# A nanobody against a Flavobacterium lipocalin-like protein

An acidic, serine-rich surface is an awkward place to bind. Its carboxylates, hydroxyls and exposed backbone are well served by water, and any that a binder buries need a new partner. The site considered here, on a lipocalin-like domain-containing protein from an unclassified Flavobacterium, posed this problem: target D52, D53, D66 and D155 lay among small polar residues and a few less polar ones, including Y51, V94 and F156. All structures and binding effects described here were computational predictions, not measurements.

Target sequence: MKKITYFLLALAGCMWAGCSSDDDGNNNNQNADIVGTYRMTAFNSPTAIDYDDDGDSSVNMMTESDCYNNTVMTLNEDGTFTSTYNGVGISSGVSSCASSVNSSGTWTRTGNTIATTTTAGGSGTNSWTWNSSGTTLSRTQANAQYPSINATTGDFEYGTGNVGYTYTLQ

Starting nanobody (VHH) sequence: QVKLEESGGGLVQAGGSLRLSCAASGRISSNYTMGWFRQTPGKERELVAAIRLKDGKIHYADSVKGRFTISRDNAKSTVYLQMNSLKPEDTAVYYCAALSFVSKDNYWGPGTQVTVSS

The two are predicted to dock like this:
Amino acid sequence: MKKITYFLLALAGCMWAGCSSDDDGNNNNQNADIVGTYRMTAFNSPTAIDYDDDGDSSVNMMTESDCYNNTVMTLNEDGTFTSTYNGVGISSGVSSCASSVNSSGTWTRTGNTIATTTTAGGSGTNSWTWNSSGTTLSRTQANAQYPSINATTGDFEYGTGNVGYTYTLQ
Amino acid sequence: QVKLEESGGGLVQAGGSLRLSCAASGRISSNYTMGWFRQTPGKERELVAAIRLKDGKIHYADSVKGRFTISRDNAKSTVYLQMNSLKPEDTAVYYCAALSFVSKDNYWGPGTQVTVSS
Repeated sequence: MKKITYFLLALAGCMWAGCSSDDDGNNNNQNADIVGTYRMTAFNSPTAIDYDDDGDSSVNMMTESDCYNNTVMTLNEDGTFTSTYNGVGISSGVSSCASSVNSSGTWTRTGNTIATTTTAGGSGTNSWTWNSSGTTLSRTQANAQYPSINATTGDFEYGTGNVGYTYTLQ
Repeated sequence: QVKLEESGGGLVQAGGSLRLSCAASGRISSNYTMGWFRQTPGKERELVAAIRLKDGKIHYADSVKGRFTISRDNAKSTVYLQMNSLKPEDTAVYYCAALSFVSKDNYWGPGTQVTVSS
């Protein structure tokens, strides 16, 4: 999509009284509250996990590992989005920070429900709830994999369950 | 900053043995797993052996079980890989790594070549 900088300068040009057929003021206010870059601030597992073995357990894995830091999603005015996901990976019983996963696609809004449809770097549609008081997007994913510890063996392994994501507008 | 340095690689006949060493330049937190990965040209790195520092739990790739033994020297922050009954398919660059599941700071050595001739 074109240079946004030019449109910001051109918006001043539509402030004159002669722009009676200009539609800029009619449509742009409905999504201005949600457009921008969000950072993930919570990744909640189905049960509290002491993943870093500090004696405190948390449902929020972001307090257990820095691997999730700088996970972001950007909603653009043109109805596109981009996303970078960072997290923990488990391979062959070894756990470490996984490589970033980049994806992109489109989004739509109905009231406080935002749907993101991934078209590159993944697929599928996710439904998010907008909360204006915290400026957050949140969702729950059923039957998702999450990093866990086998209670019997002590091995790192993926658990399966309902996980929650909270992204906060920057 | 921790640096890892491998030693002990080289050329060996099939059926022979080598011992790799990995020395760390400083303390490595117990939240790390240390181990050995190997890579042949055109392929992804694969785990060979790892030891979790917190509890000493050890993991081997199926292809090396019973032939390779990982160990550590707690006093020197050193990890070893004893490689016995070597096969030509064990030929690779072997990398020492220290990988964290709570921190983004992962450490890798520059690698040491192991070549097993028939």

Residues were numbered sequentially along each chain, not by an antibody scheme. Each variant was made from, and compared with, the best design up to that point, called the incumbent.

## CDR3 and the surface around target D66 and C97

The first variant carried V102L. Binder V102, in CDR3, packed against target D52 and shared a backbone-to-backbone hydrogen bond with target D66. With V102L, the predicted affinity stayed about where it was, and the starting design remained the incumbent. Leucine kept both interactions and also reached target S65. Extra hydrocarbon probably earned little against such polar neighbours.

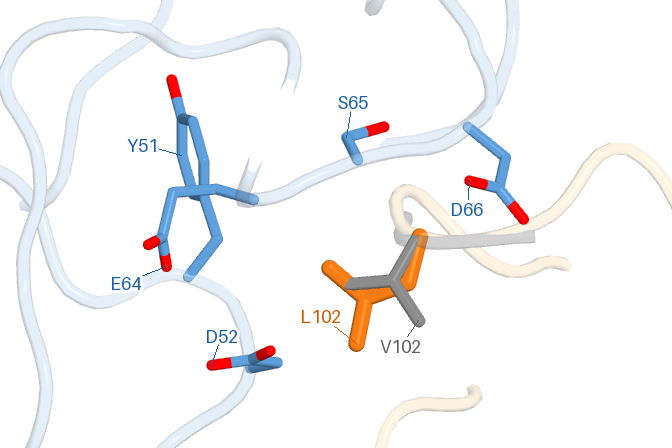
V102L beside target D52, S65 and D66, with the old side chain in gray, the new one in orange and target residues in blue. Here and below, any dashes link polar atoms that lie close in one sampled model; only those that persist from model to model count as bonds in the text.

The next mutation, N106F, replaced a CDR3 asparagine that only grazed target S96 and C97. It weakened predicted binding sharply and was discarded. The variant could not be placed on the target with confidence, so its contacts offered no explanation. A rigid aromatic ring may have crowded the interface edge or altered the shape of the loop.

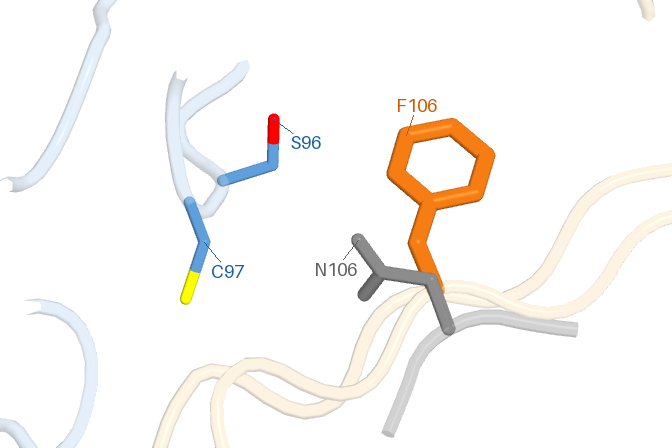
N106F near target S96 and C97, with the variant laid onto the earlier design's pose.

S103V and N106Y were then introduced together. Binder S103 lightly touched target D66, C67 and C97, while N106 skirted target S96 and C97. In the model, this variant behaved as a severely compromised binder, with no reliable docking arrangement, and was dropped. The result agreed with a poor tolerance for aromatic rings at binder position 106, although the valine could also have contributed.

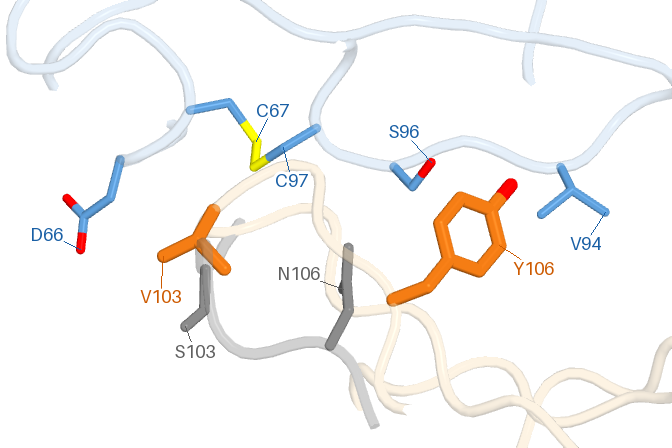
S103V and N106Y near target D66, C67, S96 and C97, with the variant laid onto the earlier design's pose.

Another pair combined S100I with V102Y. Binder S100 brushed target S95, S96 and C97, and V102 lay against target D52 and D66. With these mutations, the binder was expected to bind less tightly, and neither was kept. Its position on the target was uncertain. Both side chains had grown, which may have hindered the close approach of the CDR3 backbone, but their effects could not be separated.

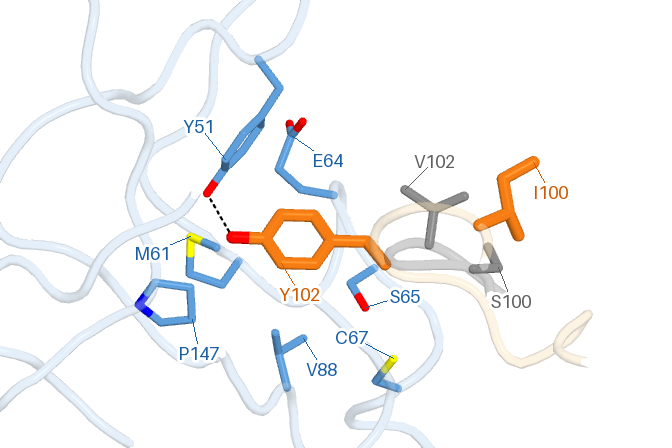
V102Y and S100I, shown with target Y51, E64, S65, C67 and V88.

## CDR2, the aspartates and the neighbouring CDR3 residues

R52T and K54N altered the basic face of CDR2. Binder R52 hydrogen-bonded to the backbone of target G154 and packed on target F156, while binder K54 lay against target D53 in a salt bridge. With this pair, the predicted affinity fell steeply, and the incumbent stood. No dependable complex emerged. Shorter, neutral side chains presumably lacked the reach and charge that suited this acidic surface, though the loss could not be assigned to either mutation.

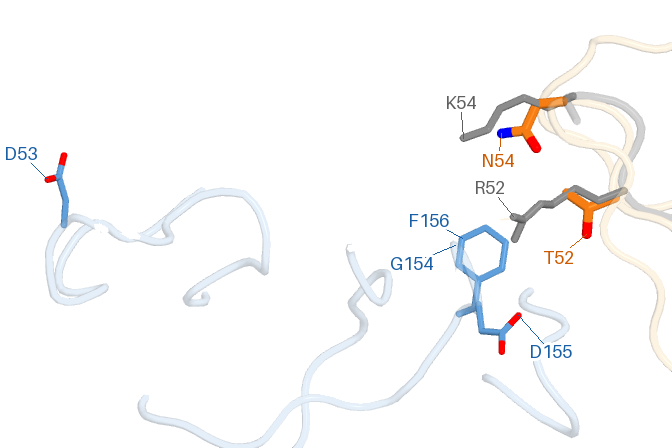
R52T and K54N beside target D53, G154, D155 and F156.

S100T added a methyl group to the CDR3 serine at the margin of target S95, S96 and C97. It improved predicted binding, and the variant became the incumbent. Binder T100 formed a backbone-to-backbone hydrogen bond with target C97, and binder F101 gained packing on target V88, while binder H59 lost its hydrogen bond to the backbone of target S92. Because the new bond used main-chain atoms, threonine probably acted by adjusting how the loop sat.

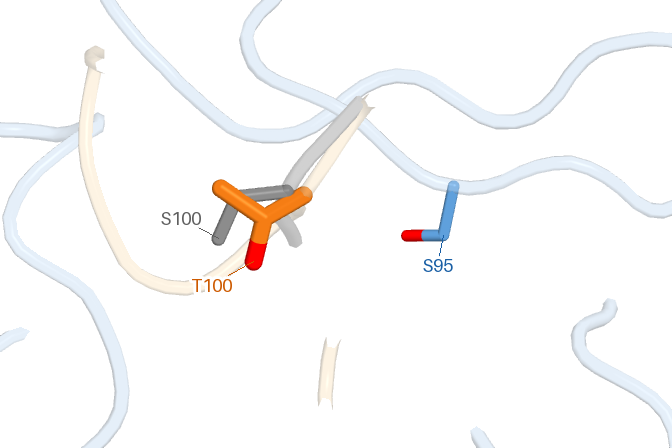
S100T beside target S95.

On this background, R52M was paired with K57N. Binder R52 still engaged target G154 and F156. Binder K57, also in CDR2, hydrogen-bonded to the backbone of target T153, packed on target G154 and D155, and formed a salt bridge with D155. The variant behaved computationally as a much poorer binder, lacked a credible bound arrangement and was set aside. Methionine retained much of arginine's length but not its hydrogen-bond donors, and asparagine could not form a salt bridge. Positive charge in CDR2 again appeared important, without any single residue being isolated.

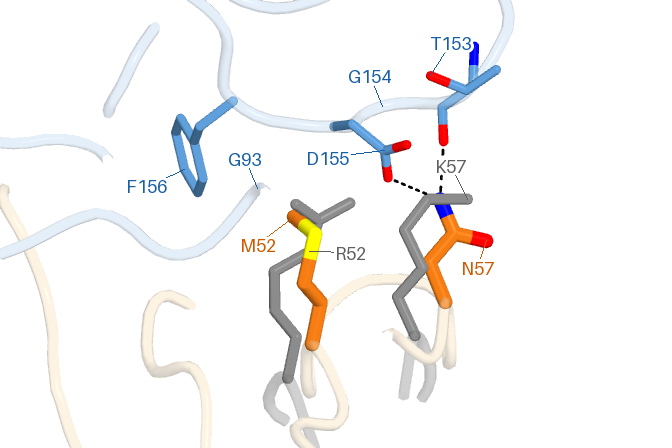
R52M and K57N beside target T153, G154, D155 and F156.

V102S and S103A trimmed adjacent CDR3 side chains. Binder V102 contacted target D52 and D66, and S103 sat at the fringe of target D66, C67 and C97. With both mutations, the binder was expected to bind far less tightly, and the incumbent was retained. The model settled on no convincing complex, leaving the cause open. One possibility was that the S103 hydroxyl had helped to shape the loop.

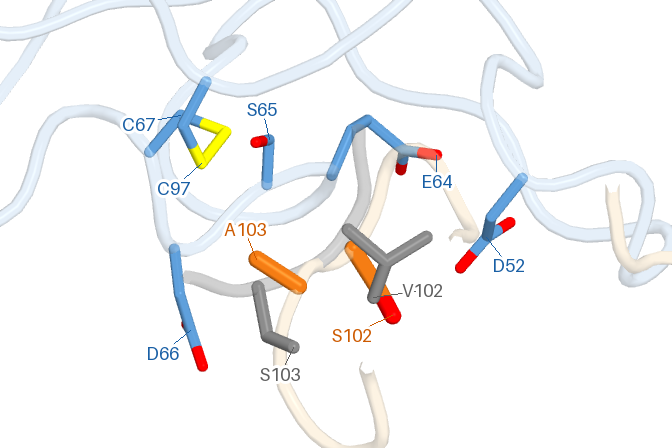
V102S and S103A near target D52, D66, C67 and C97.

H59G removed the side chain of a CDR2 histidine that, in the incumbent, packed on target G93. With H59G, the predicted affinity fell, and the mutation was not adopted. The glycine made no lasting contact with the target. This position apparently needed a side chain to reach across the interface, and glycine may also have loosened the binder's backbone.

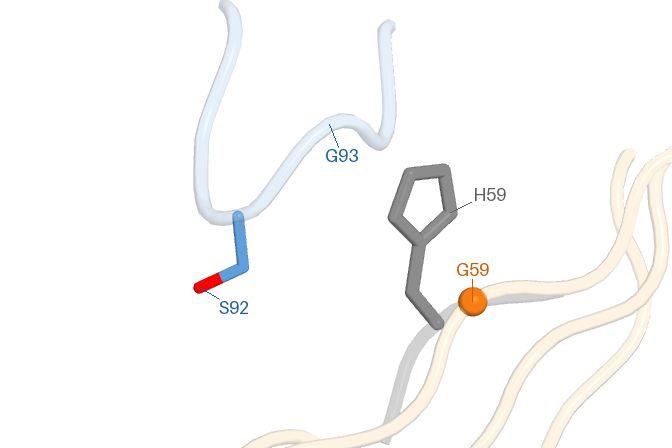
H59G near target S92 and G93.

The following variant combined A50E with F101L. Binder A50, in CDR2, made only glancing contact with target V94. Binder F101 packed on target Y51, V88, S95 and F156 and hydrogen-bonded through its backbone to target S65. The pair greatly weakened predicted binding and was rejected. No trustworthy placement was obtained. A glutamate beside a valine, facing an already acidic target, was a plausible liability, but an effect of the leucine could not be excluded.

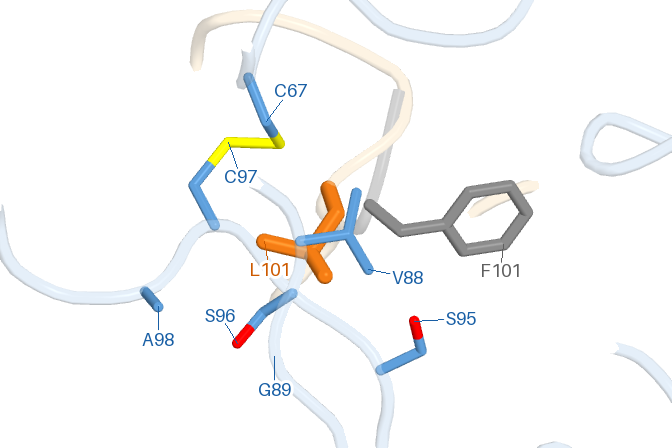
F101L near target C67, V88, S95 and C97, with the variant laid onto the earlier design's pose.

H59N was next combined with T100S, which restored the original serine. Binder H59 rested on target G93, and T100 held the backbone hydrogen bond to target C97. In the predictions, this variant behaved as an improved binder, and it became the incumbent. Binder N59 hydrogen-bonded to target D155 and binder L99 gained packing on target S96, while S100 returned to light contact. The design now differed from the start only by H59N, which pointed to the asparagine as the source of the gain. Its amide probably offered the target carboxylate a well-placed donor.

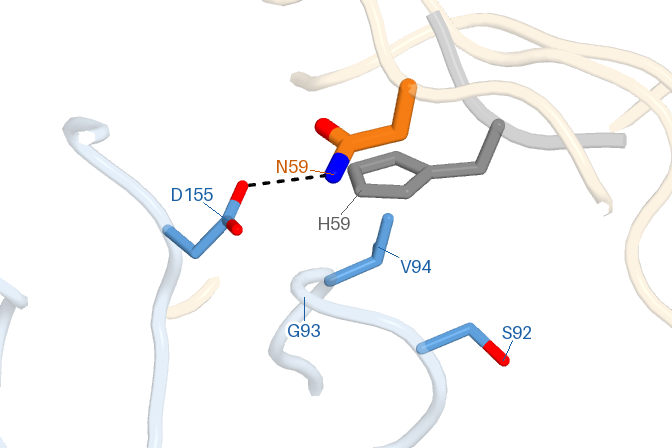
H59N among target S92, G93, V94 and D155.

## The CDR3 tip and the surface around target Y51 to D53

F101N exchanged the CDR3 aromatic ring for a small amide. In the incumbent, binder F101 packed on target Y51, E64, S65, V88, S95, P147 and F156, and its backbone hydrogen-bonded to S65. With F101N, the binder was expected to bind about as tightly, so the incumbent was unchanged. Asparagine kept the bond to target S65 and packed on target Y51, S95 and S96. Binder S100 gained the backbone hydrogen bond with target C97, and binder K54 one with the backbone of target D53. These polar contacts may have offset the lost ring packing.

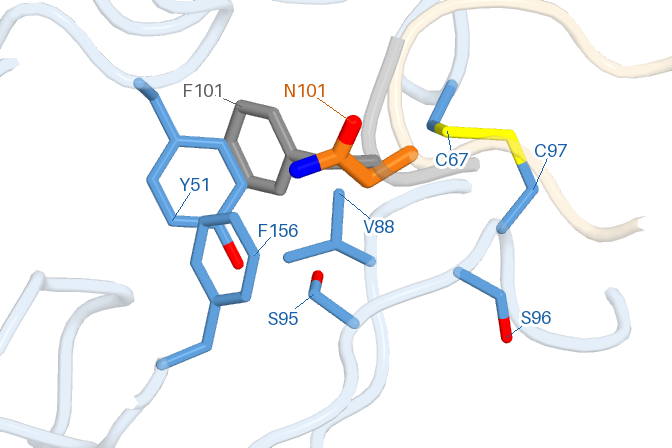
F101N among target Y51, V88, S95, S96 and F156.

V102S was then tested alone, replacing the valine that lay on target D52 and bonded to the backbone of target D66. With V102S, the predicted affinity was essentially unchanged, and the mutation was not carried forward. Serine preserved both interactions, suggesting that the main chain mattered most here. This shifted suspicion for the earlier V102S/S103A result toward S103A or the combination, although the backgrounds differed.

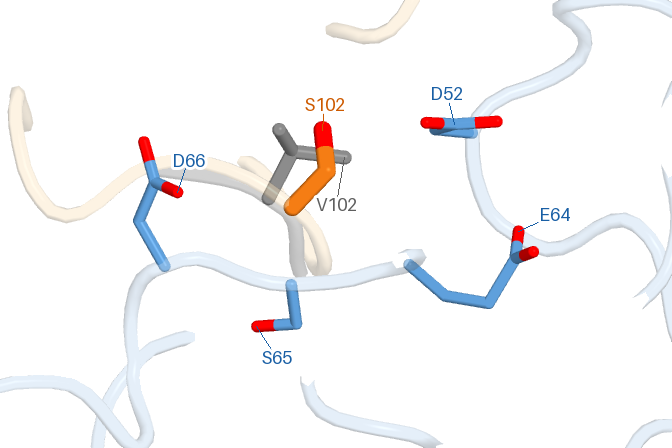
V102S beside target D52, S65 and D66.

D55N was introduced together with F101N. Binder D55, in CDR2, had no persistent target contact, whereas F101 filled the patch around target Y51, V88 and F156. The pair improved predicted binding and gave a new incumbent. Binder N55 just reached target D53. Binder N101 packed on target Y51, S95 and F156, hydrogen-bonded to the backbone of Y51 and kept its own backbone bond to target S65. The bonds from binder K54 and S100 seen with F101N reappeared. Since F101N alone had been neutral, D55N seemed to make the difference, by itself or in concert with it, probably by removing a negative charge near target D53.

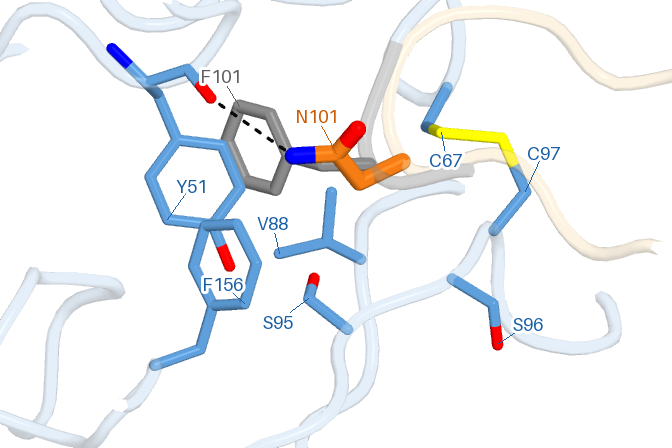
F101N, from the variant that also carried D55N, among target Y51, V88, S95 and F156.

V102T placed a hydroxyl on a valine-sized side chain, at the binder position contacting target D52 and D66. In the model, the variant behaved as a binder roughly equivalent to the incumbent, which was kept. Threonine maintained these contacts and added packing on target S65, while binder K104 lost packing on target N69. As with leucine and serine, the backbone bond to target D66 survived, which probably explained the tolerance.

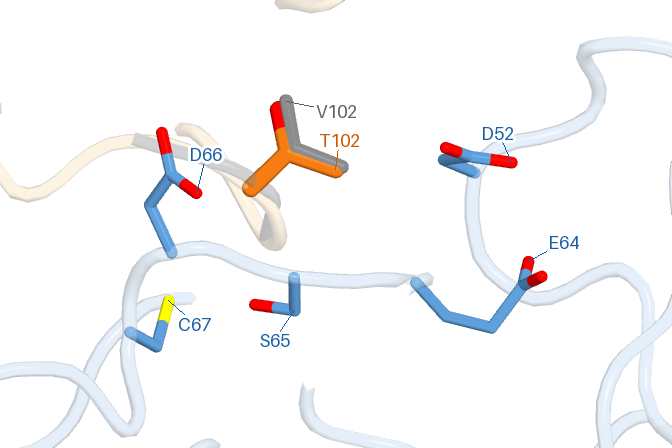
V102T beside target D52, S65 and D66.

## The whole interface

The best design carried D55N, H59N and F101N. It was predicted to bind far better than the starting nanobody, with moderate confidence in the modelled interface.

Final sequence: QVKLEESGGGLVQAGGSLRLSCAASGRISSNYTMGWFRQTPGKERELVAAIRLKNGKINYADSVKGRFTISRDNAKSTVYLQMNSLKPEDTAVYYCAALSNVSKDNYWGPGTQVTVSS

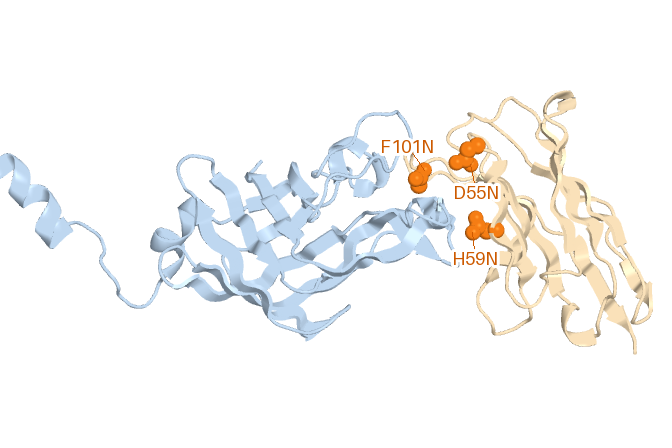
The final complex, with the target in pale blue, the binder in pale orange and side chains that differ from the start as orange spheres.

The predictions favored a CDR2 rich in positive charge and hydrogen-bond donors: binder R52 against target G154 and F156, K54 against target D53, and K57 paired with target D155. Asparagine suited binder position 59, where it bonded to target D155 and the S92 backbone and packed on V94. A neutral amide was also preferred at position 55, at least alongside N101.

In CDR3, the predictions favored side chains compatible with backbone hydrogen bonds from binder positions 100, 101 and 102 to target C97, S65 and D66, flanked by L99 on target S96 and K104 on target C67, N69 and C97. Serine or threonine served at position 100, asparagine or phenylalanine at 101, and valine, leucine, serine or threonine at 102. They disfavored glycine at 59 and aromatic rings at 106. On the weaker evidence of paired mutations, they also argued against stripping basic residues from CDR2, placing an acid at 50, replacing S103, or adding bulk at 100 and 102 together.